# Minibinder mutations against a YbaK domain protein

The target is a YbaK/aminoacyl-tRNA synthetase-associated domain-containing protein from Nitriliruptoria.

Target sequence: MDPRFANTAAFCAEYGYTMGQSANCILVVAKTGPPAYSANLVQATRRLDVNRTVRRLMGVRKASFASPEETVEVTGMLTDGVTPFGLPDALPIHIDEPILDLDQVIVGGGSRALKILVDPEVFARMPGVKVVAELSRPGAA

Starting binder: QSKKEVIEELKPTILELVKVLYDNGDIPFVKFLPVGGEEDKELAKEANKLFKKVLERYKKDGEENAFKNN

Predicted complex (target, then binder):
Amino acid sequence: MDPRFANTAAFCAEYGYTMGQSANCILVVAKTGPPAYSANLVQATRRLDVNRTVRRLMGVRKASFASPEETVEVTGMLTDGVTPFGLPDALPIHIDEPILDLDQVIVGGGSRALKILVDPEVFARMPGVKVVAELSRPGAA
Amino acid sequence: QSKKEVIEELKPTILELVKVLYDNGDIPFVKFLPVGGEEDKELAKEANKLFKKVLERYKKDGEENAFKNN
Repeated sequence: MDPRFANTAAFCAEYGYTMGQSANCILVVAKTGPPAYSANLVQATRRLDVNRTVRRLMGVRKASFASPEETVEVTGMLTDGVTPFGLPDALPIHIDEPILDLDQVIVGGGSRALKILVDPEVFARMPGVKVVAELSRPGAA
Repeated sequence: QSKKEVIEELKPTILELVKVLYDNGDIPFVKFLPVGGEEDKELAKEANKLFKKVLERYKKDGEENAFKNN
């Protein structure tokens, strides 16, 4: 079991939120060409589609999940705590379209101690953020 | 990592939220939630206080003074 999924499940159970209200912000790195990154927000119940959607968005032949070390280097945050807010200006941010249908979404708070509950309408107001259809696929159960 | 370090690291996140929310004419719901026990609960209280303080200063004085202690 992915530690991020287990931590989110425990949080949701303790505080009465659904797993579908929680979203993970995941860095992807281009494996061809110069190093380039993107941040990708998808619900905890879904799987980021790196090999098709994110790769095509980044315009590269190969992409993969950024390592924990790369994630800290790029964002200053641990992989299970990345927030989509206050990221470096040059880092592209993709938001999975179903997140905008939520009344409220829970995202990383920039540390393991905190999360942020927020109206997903904020993502539509952020310049340089792209709402993406099919950023994710259904997760395992 | 100390509480003060976590709060300091949150400042860019808080500023972006304040700018996005305020510059667009309304303030949608935003709340910092604790993950764990009492230490995280105190940290969440401080983060929510800082968010409100930064929002209020941003309204008055704009971005350059958002984190001033006045």

Every structure and effect described here comes from computational prediction, not from measurement.

## Trial 1: L33F + L43E

With L33F + L43E, the modelled interaction gets weaker. On the binder's strand, Phe33 keeps the leucine's contacts with target Phe11, Tyr17, Lys115 and Leu117, and adds Tyr15. In the second helix, Glu43 only grazes target Leu114, against which Leu43 packs. Trading that hydrophobic contact for a charge is the likelier cost, so the starting design remains the current lead.

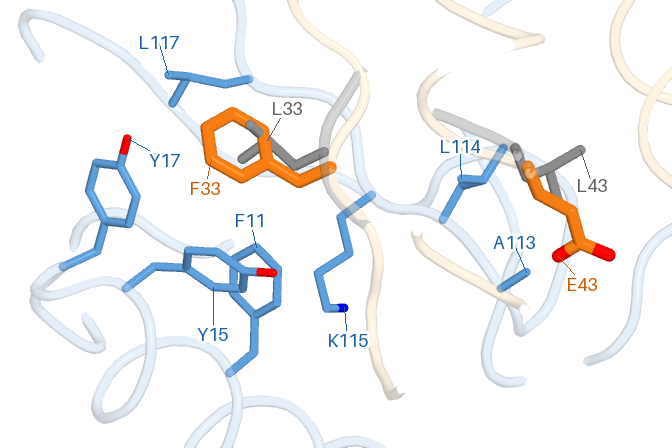
L33F + L43E near target Phe11, Tyr15, Tyr17, Leu114 and Leu117, with old side chains gray, new ones orange and target residues blue. Dashes in these pictures mark polar contacts in a single prediction; some don't hold up in repeat predictions, and the text doesn't count them.

## Trial 2: F29Y + F32Q

F29Y + F32Q comes out behind in the prediction. In the loop preceding the strand, Tyr29 retains target Leu117 but loses Gln104 and the backbone hydrogen bond to Asp119. On the strand, polar Gln32 gives up the phenylalanine's packing on target Ile116. Either loss could be responsible.

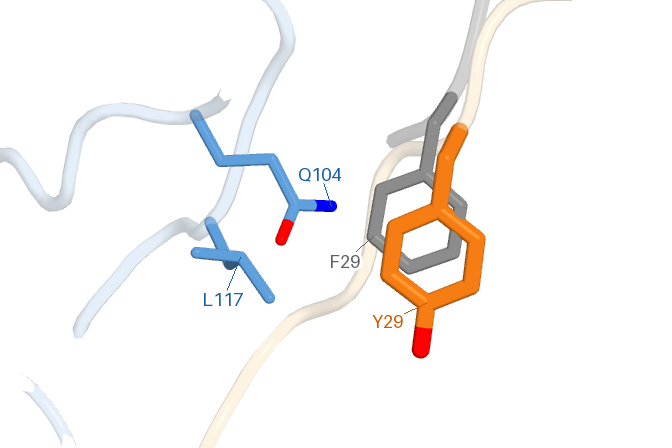
F29Y beside target Gln104 and Leu117.

## Trial 3: V6I + V35A

V6I + V35A leaves the prediction essentially unchanged, and neither mutation is kept. Ile6, in the first helix, is as peripheral as the valine. Just past the strand, Ala35 loses target Arg112 but preserves the packing along Ala113 to Lys115 and the backbone bond to Ala113, which needs no particular side chain.

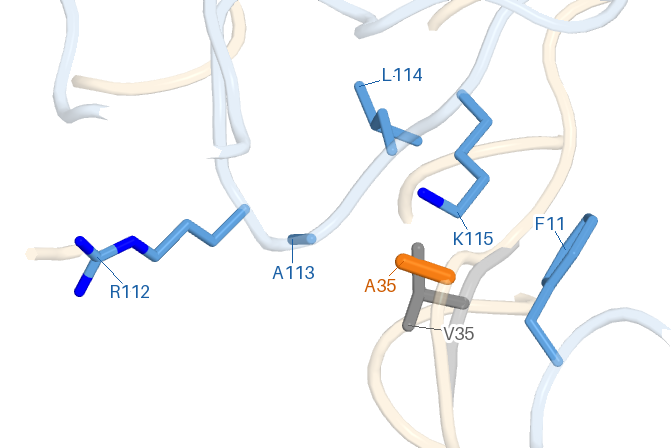
V35A beside target Arg112, Ala113, Leu114 and Lys115.

## Trial 4: N24F + P28K + V30I

The N24F + P28K + V30I variant is expected to be a stronger binder and becomes the current lead. Phe24, ending the first helix, lies against target Arg125 as the asparagine does, but offers a broader surface. Lys28 gives up the proline's Arg125 contact and gains a backbone hydrogen bond to target Asp119, plausibly because it has the amide hydrogen that proline lacks. Ile30 packs on target Val118, which valine hardly reaches. Binder Ile27 also settles against target Glu121 and Val122. No single mutation can be given the credit.

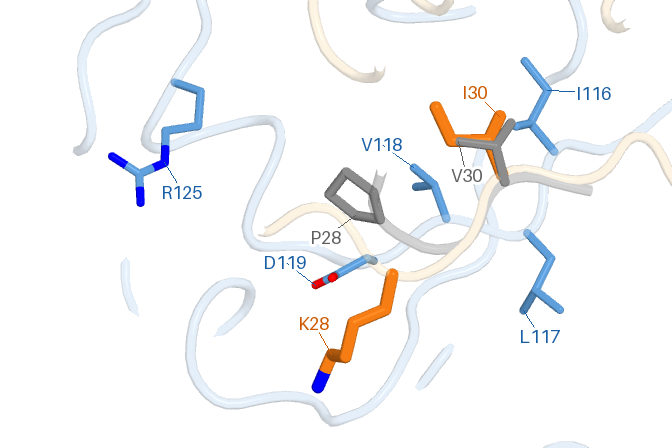
P28K and V30I near target Val118, Asp119 and Arg125.

## Trial 5: E16K + L43Y

E16K + L43Y weakens the modelled interaction and is dropped. From the first helix, Glu16 hydrogen-bonds to the backbone of target Gly86, whereas Lys16 merely packs on Phe85. A backbone amide would suit a carboxylate better than an amine. Tyr43 meanwhile trades target Leu114 for Ala113, another possible cost.

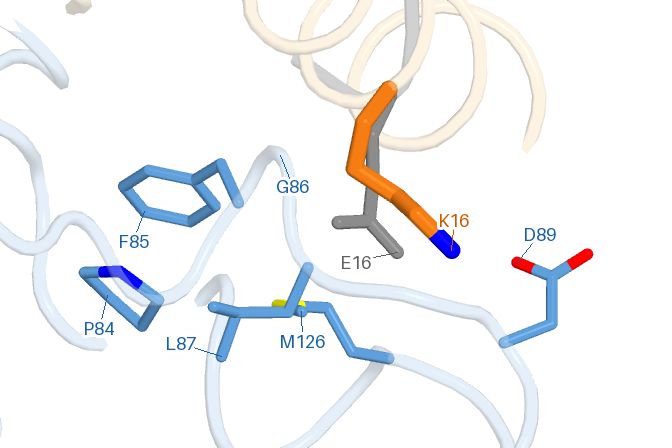
E16K beside target Phe85 and Gly86.

## Trial 6: K28E + F29Q + V35A

K28E + F29Q + V35A falls behind the current lead in the prediction. Glu28 loses steady contact, perhaps repelled by target Asp119. Gln29 touches Asp119 but loses the backbone bond to it and the packing on Gln104, Leu117 and Val118. The salt bridge from binder Asp26 to target Arg125 also goes. Ala35 keeps the valine's contacts, which points to the other mutations.

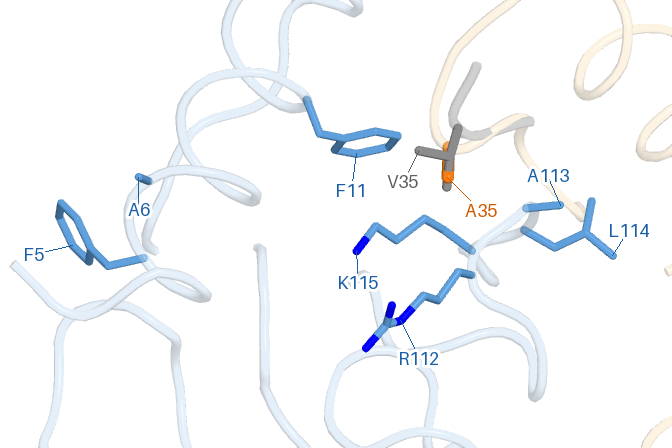
V35A near target Phe11, Ala113, Leu114 and Lys115.

## Trial 7: D40V + L43F

A weaker binder is expected from D40V + L43F. Both sit in the second helix, where Val40 rests on target Ala113 just as the aspartate does. Phe43 only brushes target Leu114, suggesting that hydrophobicity cannot substitute for leucine's shape.

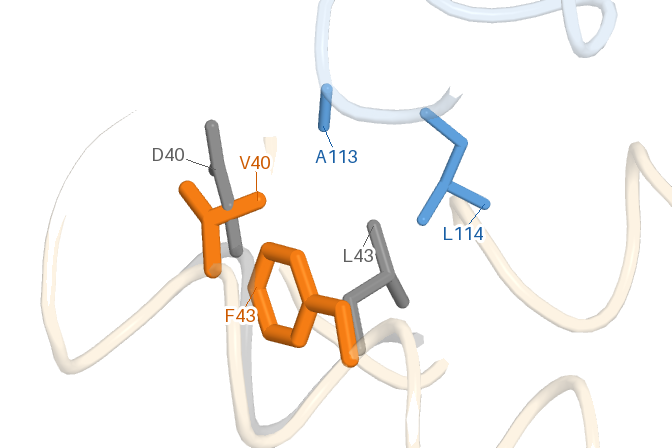
D40V + L43F beside target Ala113 and Leu114.

## Trial 8: D26H + K28H + V35M

For D26H + K28H + V35M, the computed interaction is weaker. His26 removes an acid from near target Glu121, but reduces the Arg125 salt bridge to simple packing. His28 loses the backbone bond to target Asp119. Met35 additionally reaches target Phe11, so the loosened loop seems the likelier cause.

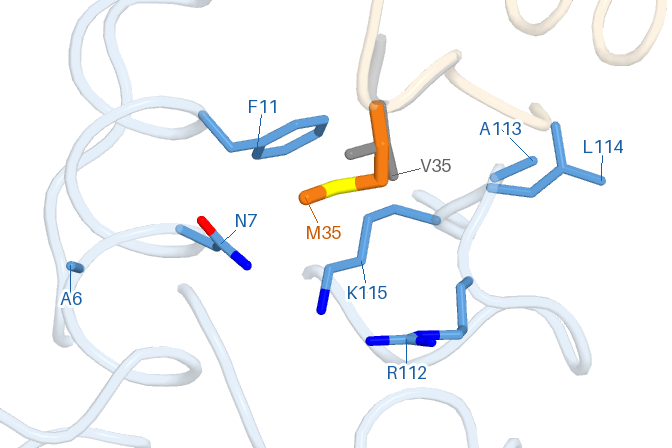
V35M near target Phe11, Ala113, Leu114 and Lys115.

## Trial 9: K28E + K31R

K28E + K31R also trails in the prediction. Arg31 preserves the lysine's backbone bond to target Leu117. Glu28 again disengages from target Asp119, and binder Phe29 loses its backbone bond there too. This strengthens the case against an acid at position 28.

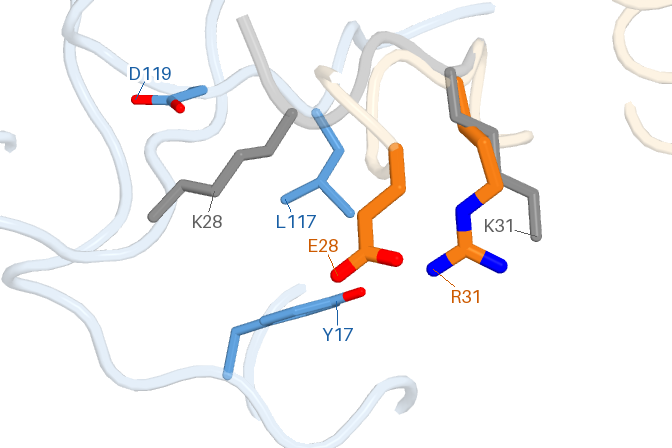
K28E + K31R near target Tyr17, Leu117 and Asp119.

## Trial 10: T13I + V35A

T13I + V35A is predicted to bind about as well as the current lead, which stays. In the first helix, Ile13 still packs on target Thr83 and Phe85 but cannot make the threonine's hydrogen bond to the Phe85 backbone. That bond may be dispensable, or extra nonpolar surface may compensate. Ala35 again maintains the valine's contacts.

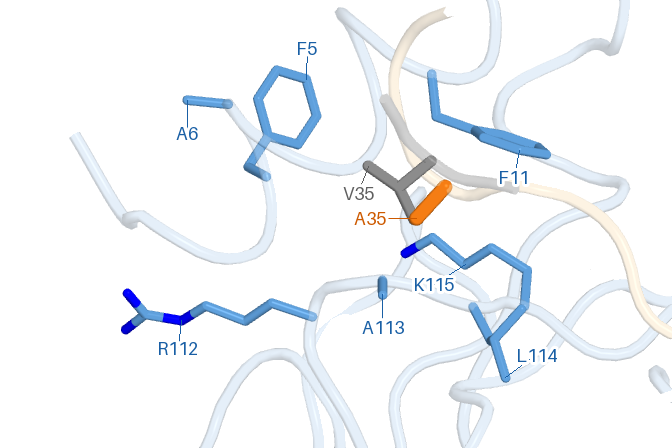
V35A alongside target Arg112, Ala113, Leu114 and Lys115.

## Trial 11: F29L + A44M

The modelled interaction weakens with F29L + A44M. Leu29 holds target Gln104 and Leu117 but not Val118, and binder residues 28 and 29 lose their backbone bonds to Asp119. Met44, in the second helix, is as marginal as the alanine. The phenyl ring may therefore help seat the whole loop.

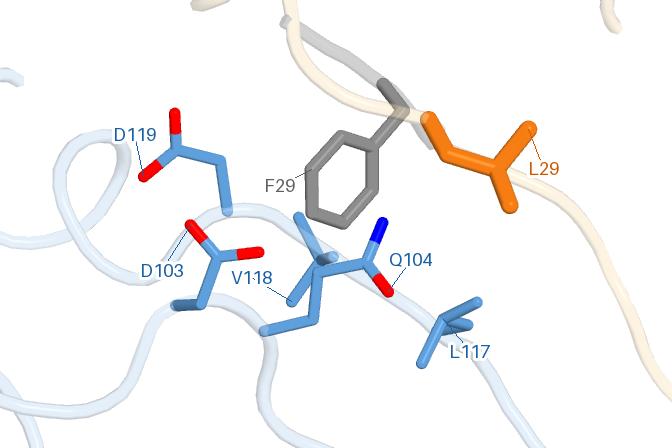
F29L near target Gln104, Leu117, Val118 and Asp119.

## Trial 12: V20I + N65Y

V20I + N65Y comes out ahead in the prediction and becomes the current lead. In the first helix, Val20 packs only on target Val122, while the longer Ile20 also reaches Arg125 and Met126. Binder Ile30 gains Val122 as well. Position 65 has no steady target contact as either residue, so better filling at position 20 is the probable explanation, though it is not tested alone.

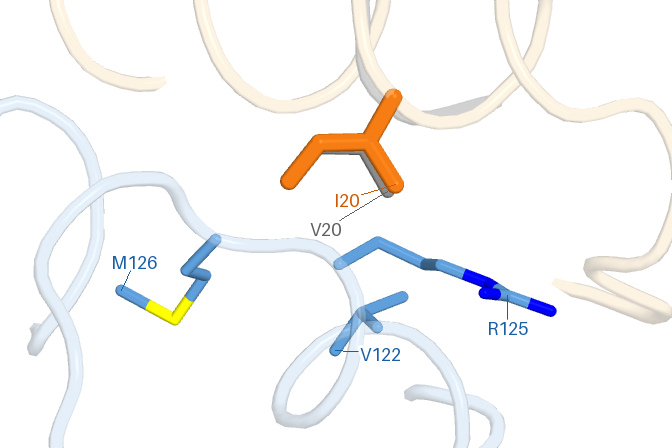
V20I beside target Val122, Arg125 and Met126.

## Trial 13: F29H + D40A + A44K

F29H + D40A + A44K is expected to bind more weakly. The smaller, more polar His29 only skims target Leu117 to Asp119 and loses the backbone bond, echoing earlier replacements of Phe29. Ala40 also gives up its packing on target Ala113, while Lys44 remains peripheral.

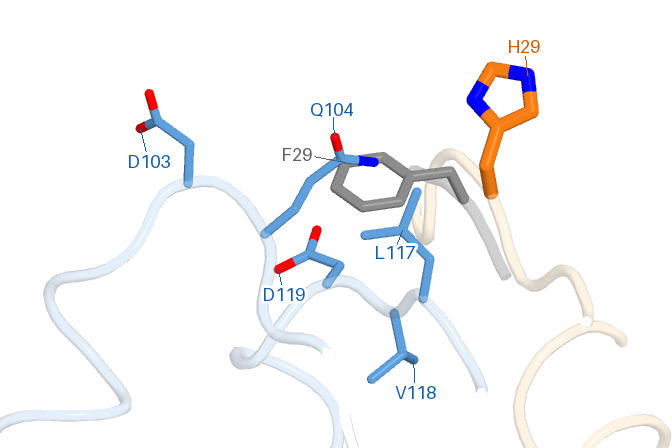
F29H near target Gln104, Leu117, Val118 and Asp119.

## Trial 14: L10Y + V35W

With L10Y + V35W, the modelled interaction gets much weaker. Tyr10, in the first helix, turns the leucine's glancing contacts into packing on target Gly109 and Leu114, with hydrogen bonds to Ser111 and the Leu114 backbone. Trp35 gains target Arg112 but loses Leu114 and the backbone bond to Tyr15. These contacts do not readily explain so large a drop, though the bulky rings may crowd this end.

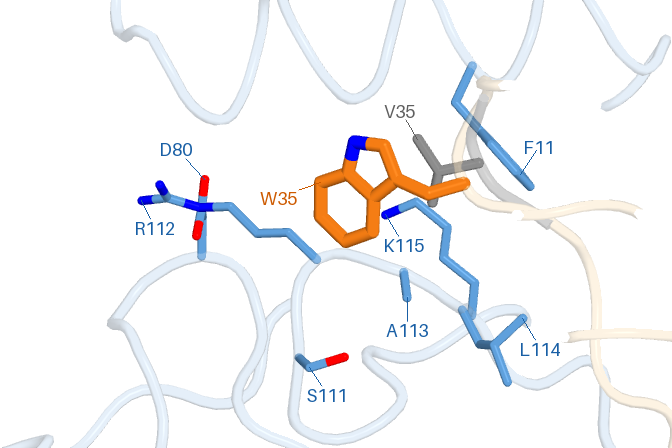
V35W near target Arg112, Ala113, Leu114 and Lys115.

## Trial 15: I20E + D26I + I27R

I20E + D26I + I27R lands far behind in the prediction. Glu20 loses target Arg125 and puts a charge against hydrophobic Val122 and Met126. Ile26 packs broadly but forfeits the Arg125 salt bridge, and Arg27 abandons the isoleucine's contacts with target Glu121 and Val122. Binder Glu16 and Lys28 lose their hydrogen bonds too, suggesting widespread disruption.

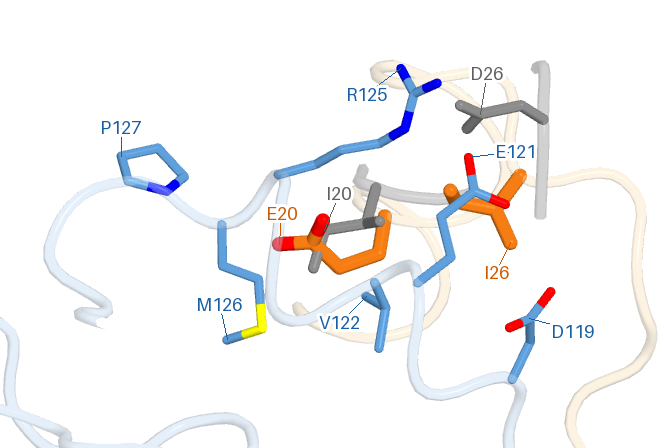
I20E and D26I near target Glu121, Val122, Arg125 and Met126.

## Trial 16: L10I + L17Y + F24L

L10I + L17Y + F24L is expected to be a much weaker binder. Along the first helix, Ile10 packs more firmly on target Leu114, Tyr17 adds target Val118 to the leucine's Phe85 and Ile116 contacts, and Leu24 stays on Arg125. The contacts leave the large loss unexplained. Burying a hydroxyl at position 17 or removing the ring at 24 could contribute.

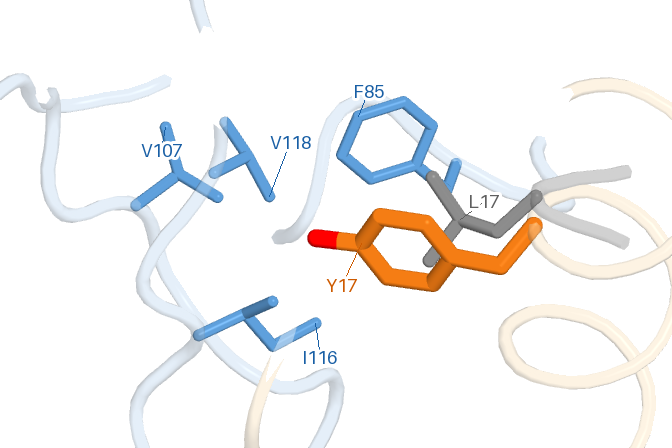
L17Y among target Phe85, Ile116 and Val118.

## The final design and what the target wants

The best design comes from trial 12 and carries V20I + N24F + P28K + V30I + N65Y. It is predicted to be a far stronger binder than the start, with a confidently modelled interface.

Final binder: QSKKEVIEELKPTILELVKILYDFGDIKFIKFLPVGGEEDKELAKEANKLFKKVLERYKKDGEEYAFKNN

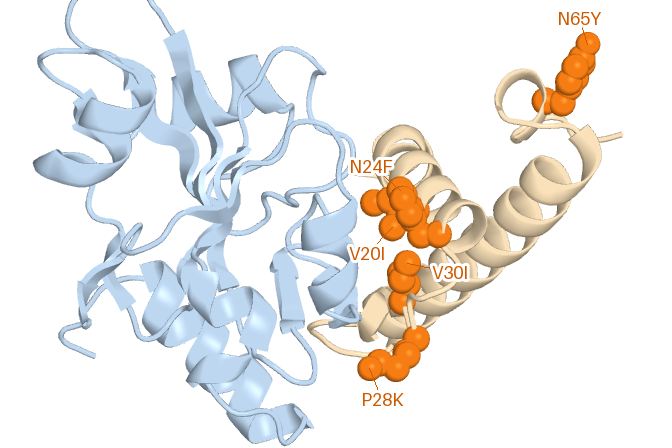
The final complex, with the target pale blue, the binder pale orange and side chains that differ from the start as orange spheres.

The predictions favor an extended binder segment whose residues 28, 29, 31, 33 and 35 make backbone hydrogen bonds along target Ala113 to Asp119. Phe29 appears central, since every variant replacing it loses its bond to Asp119 and falls behind. Position 28 does best with lysine, and position 35 with something small, valine or alanine.

Around this segment, they favor well-fitted hydrophobic side chains: Ile20, Ile27 and Ile30 around target Val122, Leu17 and Phe32 on Ile116, Leu33 near Phe11, Phe24 on Arg125, and Leu43 on Leu114. The polar contacts worth keeping are binder Asp26 to target Arg125 and binder Glu16 to the Gly86 backbone, while position 13 accepts threonine or isoleucine.

They disfavor an acid at binder position 28, charges at 20, 27 or 43, and bulky rings at 10, 17, 35 or 43, although each of these is inferred from mutations made in combination.